The target is a DNA-binding transcriptional regulator of the MarR family from Hyphomicrobiales, or possibly one domain of it. The site lies along a helix bearing Pro109, Ala110, Ala112, Ala113, Leu114, Ala116 and Ala117, a largely nonpolar surface of mostly short side chains. Around it are Arg106, Met107 and Thr108, along with Glu42, Phe43, Arg44 and Arg88.

Target sequence: MIEKAAESEAAKEDWPLLERPGFLARRLHQIHVSLFAERCAEFRITPLQYSLLSALSELGEADQTRLARAVAIDRTTTTGALKRLEVRGLLRRVTSDRDRRSQACRMTPAGAALLAAMEAAARSAHEATVEPLNPEEQATLIGLMKRAVAAHEDRLVSGMPST

The starting design was a 70-residue minibinder: MDVKISIEEIKTKDGDIVLVAVEAKSKDEELAKKVAEDIVKILEKNGYKLLFFKKFKSDNPAFVLGFKKK

Structure prediction before any mutation:
Amino acid sequence: MIEKAAESEAAKEDWPLLERPGFLARRLHQIHVSLFAERCAEFRITPLQYSLLSALSELGEADQTRLARAVAIDRTTTTGALKRLEVRGLLRRVTSDRDRRSQACRMTPAGAALLAAMEAAARSAHEATVEPLNPEEQATLIGLMKRAVAAHEDRLVSGMPST
Amino acid sequence: MDVKISIEEIKTKDGDIVLVAVEAKSKDEELAKKVAEDIVKILEKNGYKLLFFKKFKSDNPAFVLGFKKK
Repeated sequence: MIEKAAESEAAKEDWPLLERPGFLARRLHQIHVSLFAERCAEFRITPLQYSLLSALSELGEADQTRLARAVAIDRTTTTGALKRLEVRGLLRRVTSDRDRRSQACRMTPAGAALLAAMEAAARSAHEATVEPLNPEEQATLIGLMKRAVAAHEDRLVSGMPST
Repeated sequence: MDVKISIEEIKTKDGDIVLVAVEAKSKDEELAKKVAEDIVKILEKNGYKLLFFKKFKSDNPAFVLGFKKK
């Protein structure tokens, strides 16, 4: 004689924060920023500044709008980061014939030296971010993130490029 | 005819890092390279270990060098 226990548990539909892709992406980014700060502290370069120098290295010359697009960050934040890099002598402004308000930037040889010097530490920070996953899981995660981002390229802020 | 030399020192707990950039003021890549090579010799004699020596793509030829003191 076994009576069915009350299934008082109509499972309520529940969408906890930790199951939301947007929150998980933000959380993972915060973890990466912390690891980057730890491993790259001596260079006094933030992940955004590192990305901007990397983009300049790849592009050669780019204005602030193109750089903001390349690093997927808003124009105001990008402008502030570029100013700090310029004050440190890691990039310089060049006059553009196209738009005087949107001067082009180039990385200086000093910026290239710093970028080369911190490459191993910066790579280590990225590797540490996903280190708890095995190599197959890391490759899968990266591939899925790339696919999701590429599918939404037209929703990025005014011409944000996919990688 | 001349070169521009930029030097930055970064203090670390594992020893200081010295970054050197040598940029030619003309298209004279061999002058910039020679100056960079001389800098390597000087710093190696003064207790620095070369970390990297790379050519940098610029309007004028440039070389970027990193050193660590140990």

Every structure and outcome here came from computational prediction, not from experiment.

At the start, the binder laid a sheet across the target's helix, touching it with Leu19, Ala21, Glu23, Phe52, Phe56, Ala62 and Val64. Its Ile10, Thr12 and Ile17 covered the patch formed by the target's Glu42 and Phe43, while its Glu8 and Asp59 made salt bridges to the target's Arg88 and Arg106, respectively. Each variant was made from the best design so far, called the parent, and compared with it. Swaps always refer to the binder.

Following the swaps of leucine 19 to phenylalanine and alanine 21 to serine, the binder was predicted to bind far more weakly. On the second strand, Phe19 met the target's Ala113, Leu114 and Ala117 as leucine had, and Ser21 stayed on its Pro109. However, the binder's Phe52 lost the target's Ala113. The ring may have crowded its neighbor, or the serine hydroxyl may have suited the nonpolar proline poorly.

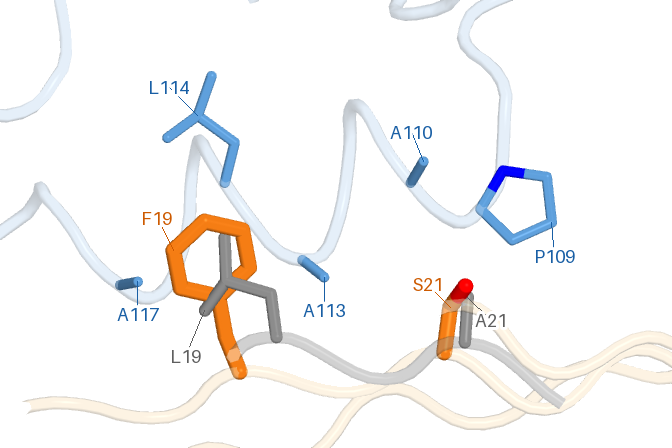
Leucine 19 to phenylalanine and alanine 21 to serine near the target's Pro109, Ala113, Leu114 and Ala117, with old side chains gray, new ones orange and target residues blue. The close-ups each come from a single predicted structure, whose polar contacts are dashed; the text goes by what most predictions agree on, which may be fewer bonds.

Changing glutamate 8 to valine, alanine 24 to valine and valine 64 to isoleucine seemed to hurt predicted binding. Val8, on the first strand, could not keep the salt bridge to the target's Arg88. Position 24 had no steady contact either way, and Ile64, on the fourth strand, retained the target's Pro109, Ala112 and Ala113. Lost charge pairing and added bulk were both plausible costs.

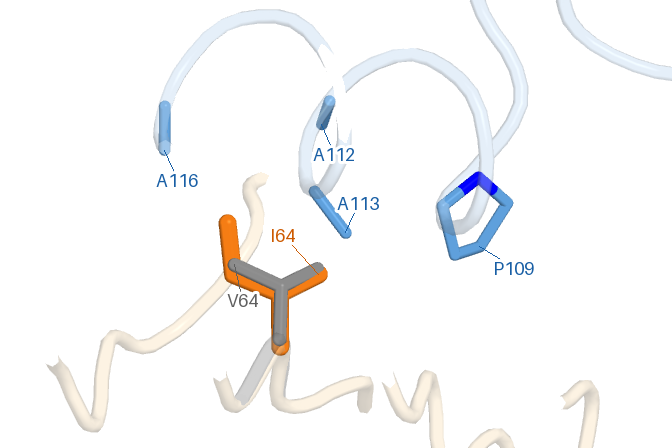
Valine 64 to isoleucine beside the target's Pro109, Ala112 and Ala113.

The computed effect of lysine 11 to aspartate, leucine 19 to lysine and lysine 54 to leucine was highly unfavorable, and no reliable complex emerged. The two original lysines had only grazed the target, whereas Leu19 had rested on its Ala113, Leu114 and Ala117. Burying a charge there was the likeliest problem, since those side chains cannot replace the water it would shed.

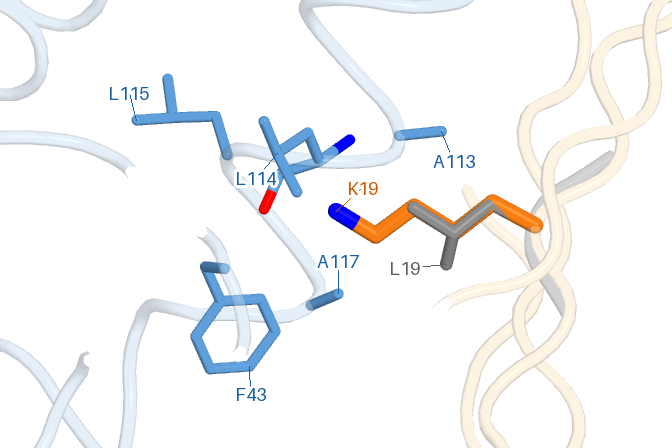
Leucine 19 to lysine, laid onto the parent's pose, near the target's Ala113, Leu114 and Ala117.

With alanine 21 to lysine and phenylalanine 56 to methionine, the prediction came out worse than the parent's. Ala21 had touched the target's Pro109, and the loop residue Phe56 had covered its Met107, Thr108, Pro109 and Ala112. The binder now sat differently, and neither replacement made steady contact. A long, charged lysine probably could not fit where a methyl group had, though losing the ring could also have mattered.

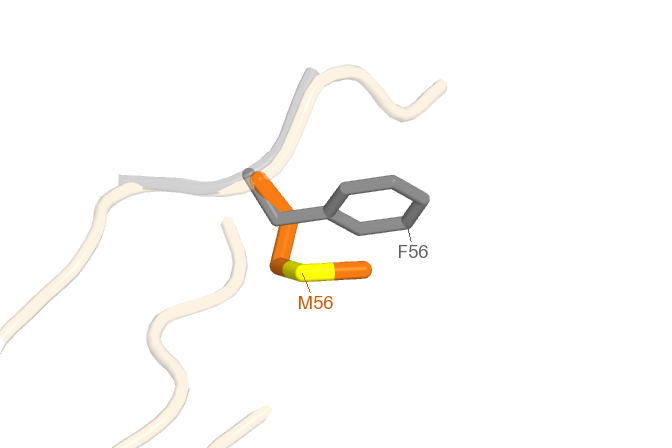
Phenylalanine 56 to methionine, with the parent laid onto the new pose and no target residue near enough to draw.

Versus the parent, a variant with glutamate 23 to aspartate and phenylalanine 56 to tyrosine was expected to bind less well. Asp23 still touched the target's Pro109. Tyr56 hydrogen-bonded to the backbone of the target's Met107 but no longer covered Thr108. Elsewhere, the binder's Lys54 gained a salt bridge to the target's Glu119, and Phe52 lost the target's Ala113. The new polar contacts apparently did not repay the lost packing.

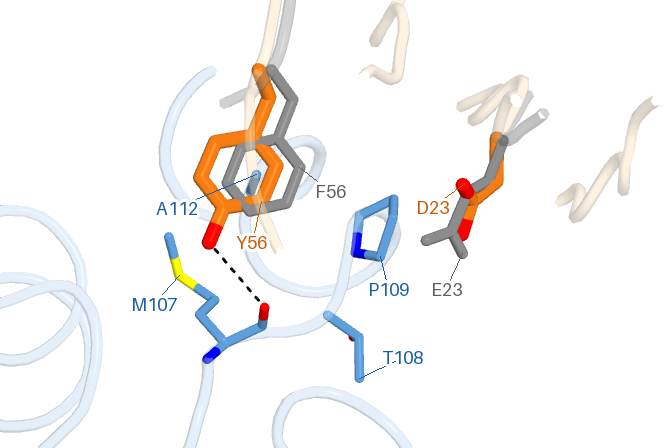
Phenylalanine 56 to tyrosine and glutamate 23 to aspartate near the target's Met107, Thr108, Pro109 and Ala112.

For leucine 19 to phenylalanine with alanine 21 to arginine, the model expected binding to fall sharply. It could not place the binder with confidence. Both swaps enlarged side chains facing the target's helix, and arginine brought a charge toward its Pro109, so crowding was a reasonable inference.

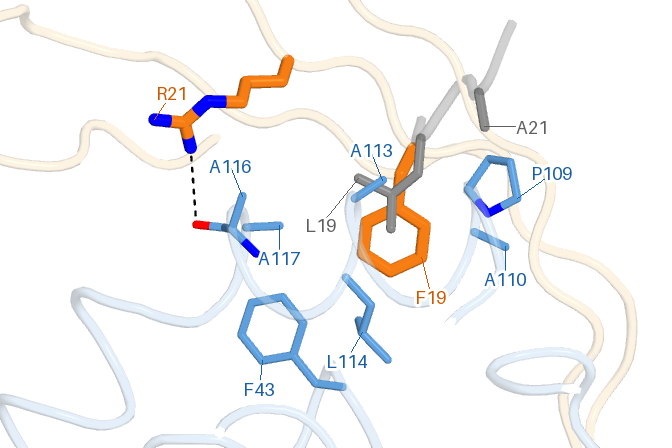
Leucine 19 to phenylalanine and alanine 21 to arginine by the target's Pro109, Ala113, Leu114 and Ala117.

After glutamate 23 to valine and phenylalanine 56 to asparagine, predicted binding was much weaker, with no dependable pose. Both original residues had touched the target's Pro109. Small, polar asparagine probably could not replace the broad surface of the phenyl ring, although valine's share in the loss was unknown.

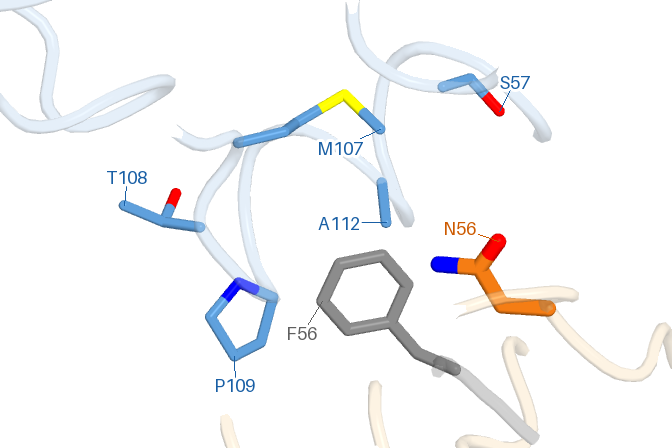
Phenylalanine 56 to asparagine near the target's Met107, Thr108, Pro109 and Ala112.

Swapping isoleucine 10 to arginine and threonine 12 to asparagine appeared to harm modelled binding severely, leaving the arrangement uncertain. Ile10 had lain against the target's Glu42 and Phe43, and Thr12 against its Glu42. Arginine might seem a natural partner for that glutamate, but it removed a compact hydrophobic group and introduced positive charge near the target's Arg44 and Arg88.

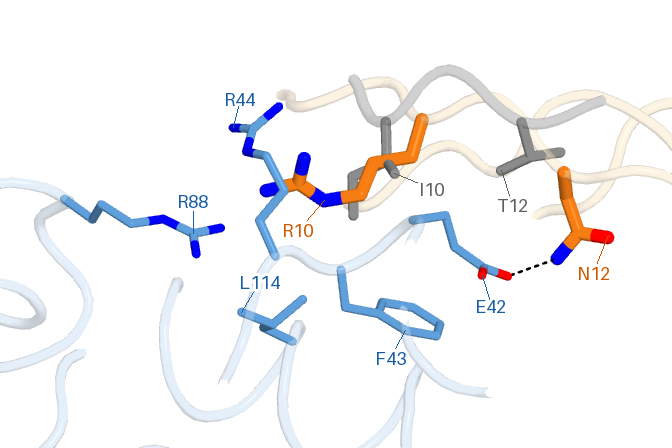
Isoleucine 10 to arginine and threonine 12 to asparagine near the target's Glu42, Phe43, Arg44 and Arg88.

The predicted effect of phenylalanine 52 to isoleucine and valine 64 to glutamate was strongly unfavorable. No convincing complex formed. Phe52, on the third strand, had spanned the target's Ala113, Ala116 and Ala117, and Val64 had met its Pro109, Ala112 and Ala113. One swap reduced nonpolar coverage and the other aimed a carboxylate at a surface with no balancing charge, so either could have been responsible.

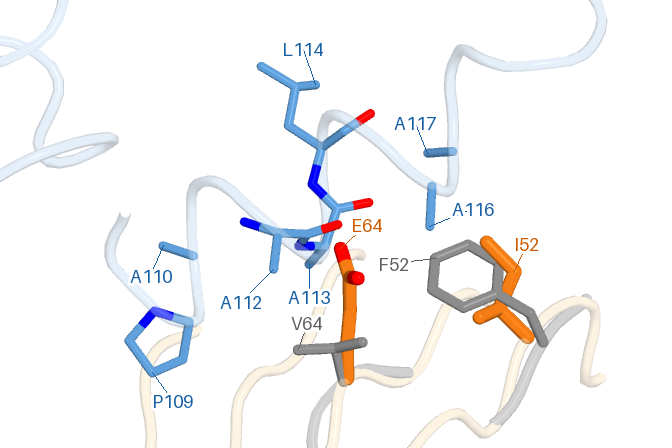
Valine 64 to glutamate and phenylalanine 52 to isoleucine, laid onto the parent's pose, near the target's Pro109, Ala112, Ala113 and Ala116.

Phenylalanine 52 to leucine with aspartate 59 to serine fared far worse in the prediction, which settled on no trustworthy pose. Serine could not make the salt bridge from the binder's loop to the target's Arg106. Leucine remained hydrophobic, but perhaps lacked the flat face needed to cover a row of alanines.

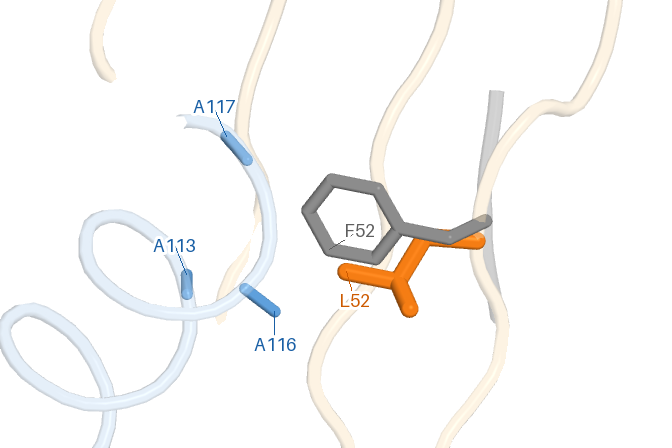
Phenylalanine 52 to leucine beside the target's Ala113, Ala116 and Ala117.

Compared with the parent, threonine 12 to asparagine with leucine 19 to alanine was predicted to bind better. Asn12 stayed against the target's Glu42, while Ala19 kept only its Ala113. The binder shifted: Ile10 moved from the target's Glu42 and Phe43 onto Ala110 and Leu114, Val18 reached the target's Glu42, and the Glu8 salt bridge disappeared. Trimming position 19 may have let the sheet settle more snugly, although neither swap was tested alone. This variant became the parent.

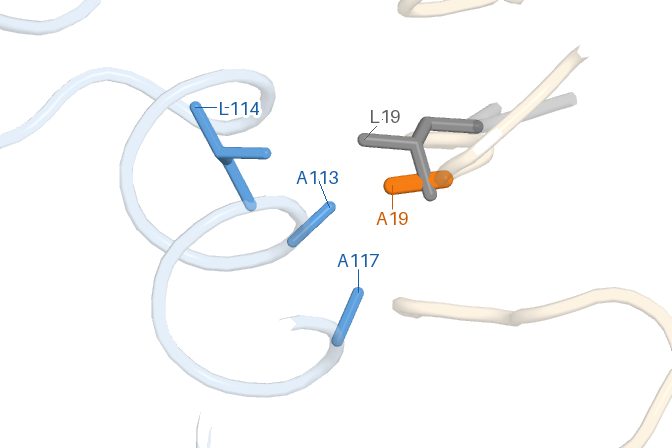
Leucine 19 to alanine beside the target's Ala113, Leu114 and Ala117.

For glutamate 8 to arginine, lysine 11 to serine and phenylalanine 52 to lysine, binding was expected to drop steeply, and the binder found no reliable placement. Glu8 and Lys11 had only brushed the target, but Phe52 had covered its Ala112, Ala113 and Ala116. Replacing that ring with a flexible, charged chain was the most plausible cause.

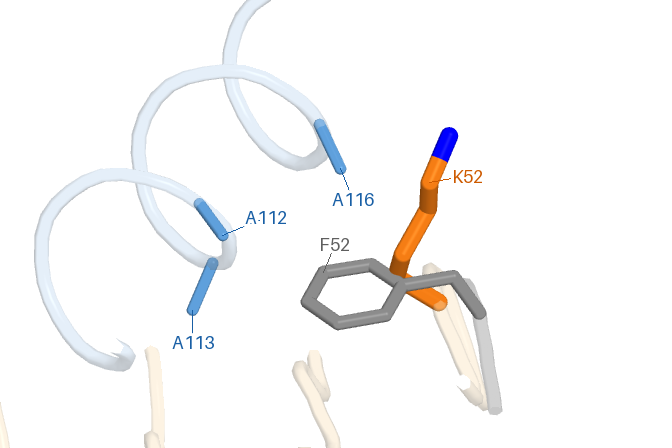
Phenylalanine 52 to lysine, laid onto the parent's pose, near the target's Ala112, Ala113 and Ala116.

Following alanine 19 to tyrosine and lysine 57 to glutamine, the binder was predicted to bind more weakly. Gln57 removed a positive charge near the target's Arg106, which should have eased repulsion. Tyr19 regained the target's Leu114 and Ala117, but the binder shifted, returning Ile10 to the target's Glu42 and Phe43 and pulling Asn12 off Glu42. Bulk at position 19 seemed to restore the earlier seating, even though that residue itself touched more of the target.

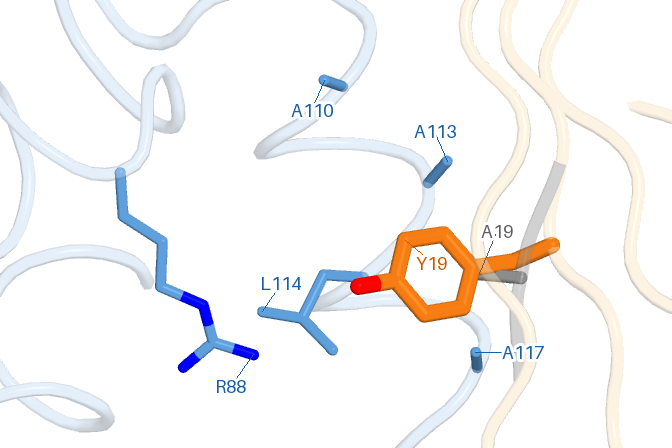
Alanine 19 to tyrosine beside the target's Ala113, Leu114 and Ala117.

Aspartate 14 to asparagine, leucine 31 to valine and valine 35 to alanine together seemed to help predicted binding. Position 14 lay in a loop and the other two in the binder's helix. None touched the target steadily before or after, so the contacts did not explain the gain. All three were carried into the new parent.

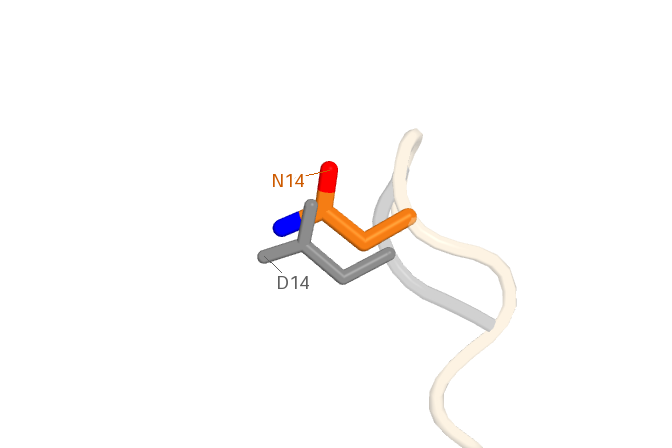
Aspartate 14 to asparagine, with no target residue close enough to show.

The modelled effect of lysine 13 to tyrosine and valine 64 to leucine was very unfavorable. Tyr13 lost the lysine's light touch on the target's Arg44, while Leu64 extended from the target's Pro109 to Ala112 and Ala113. The binder shifted, recovering the Glu8 salt bridge, but Ile10 left the target's Ala110, and Asn12 and Val18 left its Glu42. The longer leucine may have pushed the sheet out of place.

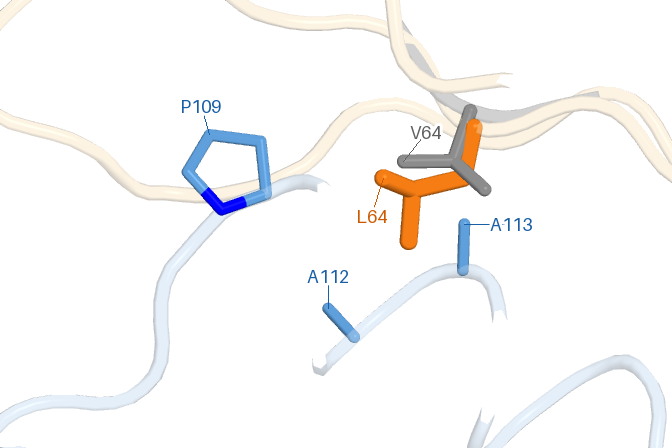
Valine 64 to leucine, with the parent laid onto the new pose, near the target's Pro109, Ala112 and Ala113.

Lysine 13 to leucine with phenylalanine 52 to valine was computed to be far worse than the parent and gave no credible pose. Lys13 had been peripheral, whereas Phe52 had covered the target's Ala112, Ala113 and Ala116. Valine was probably too short to do the same.

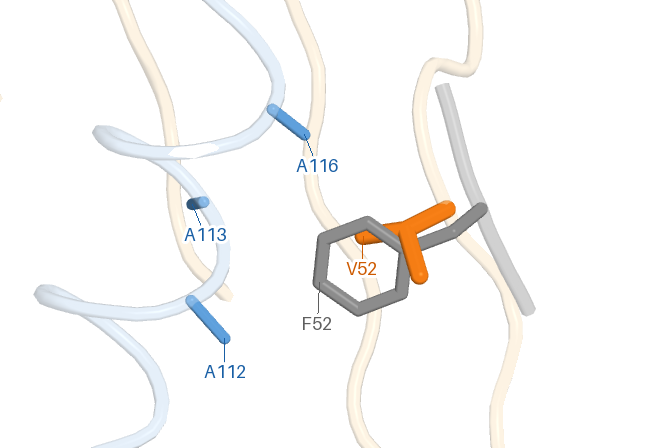
Phenylalanine 52 to valine, laid onto the parent's pose, near the target's Ala112, Ala113 and Ala116.

Versus the parent, aspartate 59 to glutamate with leucine 65 to glutamine was expected to bind better. Neither position made steady target contact before or after; the Asp59 salt bridge was already gone. The binder's Phe56, however, regained the target's Pro109. The swaps, one in its loop and one on the fourth strand, may have repositioned that ring indirectly. Both were kept in the next parent.

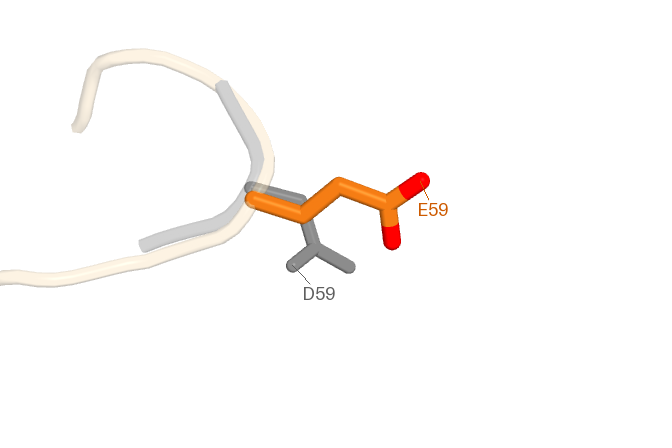
Aspartate 59 to glutamate, with no target residue within drawing distance.

For alanine 21 to glycine and phenylalanine 52 to alanine, the model expected a large fall in binding. Gly21 only skimmed the target's Pro109 and Ala113, and Ala52 retained just its Ala116. The binder shifted, Phe56 and Val64 both lost the target's Pro109, and Lys25 approached the like-charged Arg106 of the target. Removing so much nonpolar surface probably loosened the center of the interface.

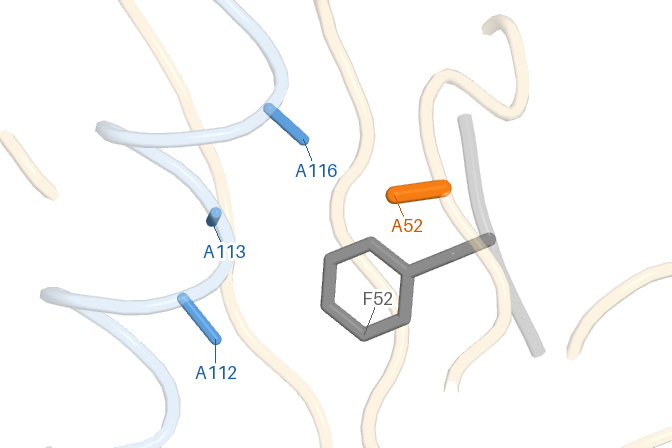
Phenylalanine 52 to alanine beside the target's Ala112, Ala113 and Ala116.

The best design overall carried Asn12, Asn14, Ala19, Val31, Ala35, Glu59 and Gln65. It was predicted to bind far better than the start, with a confidently modelled interface.

Its sequence was: MDVKISIEEIKNKNGDIVAVAVEAKSKDEEVAKKAAEDIVKILEKNGYKLLFFKKFKSENPAFVQGFKKK

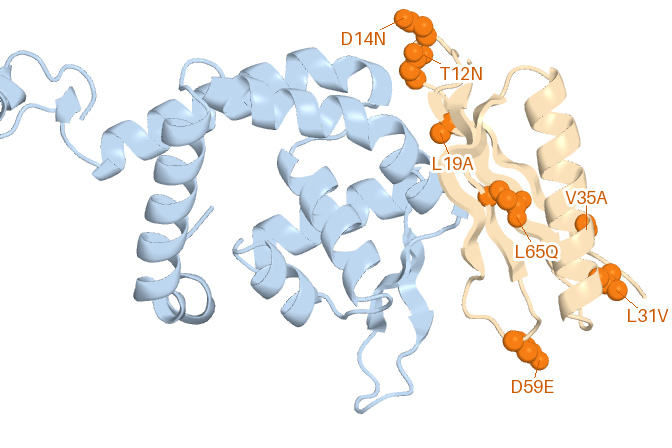
The final complex, with the target pale blue, the binder pale orange and side chains that differ from the start as orange spheres.

Against this target, the predictions favored a close nonpolar fit along the helix. On the binder, that meant a small alanine at 19 against the target's Ala113, and Ala21, Val64 and Phe56 around its Pro109. Position 52 appeared to need its ring over the target's Ala112, Ala113 and Ala116, since every variant replacing it fared far worse, though always alongside other swaps. Hydrophobic Ile10 covered the target's Ala110 and Leu114, and Leu51 its Ala116 and Ala117. At the edge, the binder's Val18 met the target's Glu42 and Phe43, while polar Asn12 and Lys13 lay against its Glu42 and Arg44, respectively.

The predictions disfavored variants with charges facing the nonpolar helix, bulk at binder positions 19, 21 or 64, or replacements for either phenylalanine at 52 and 56. They favored well-matched packing over extra polar contacts, and the best design did without both of the starting salt bridges.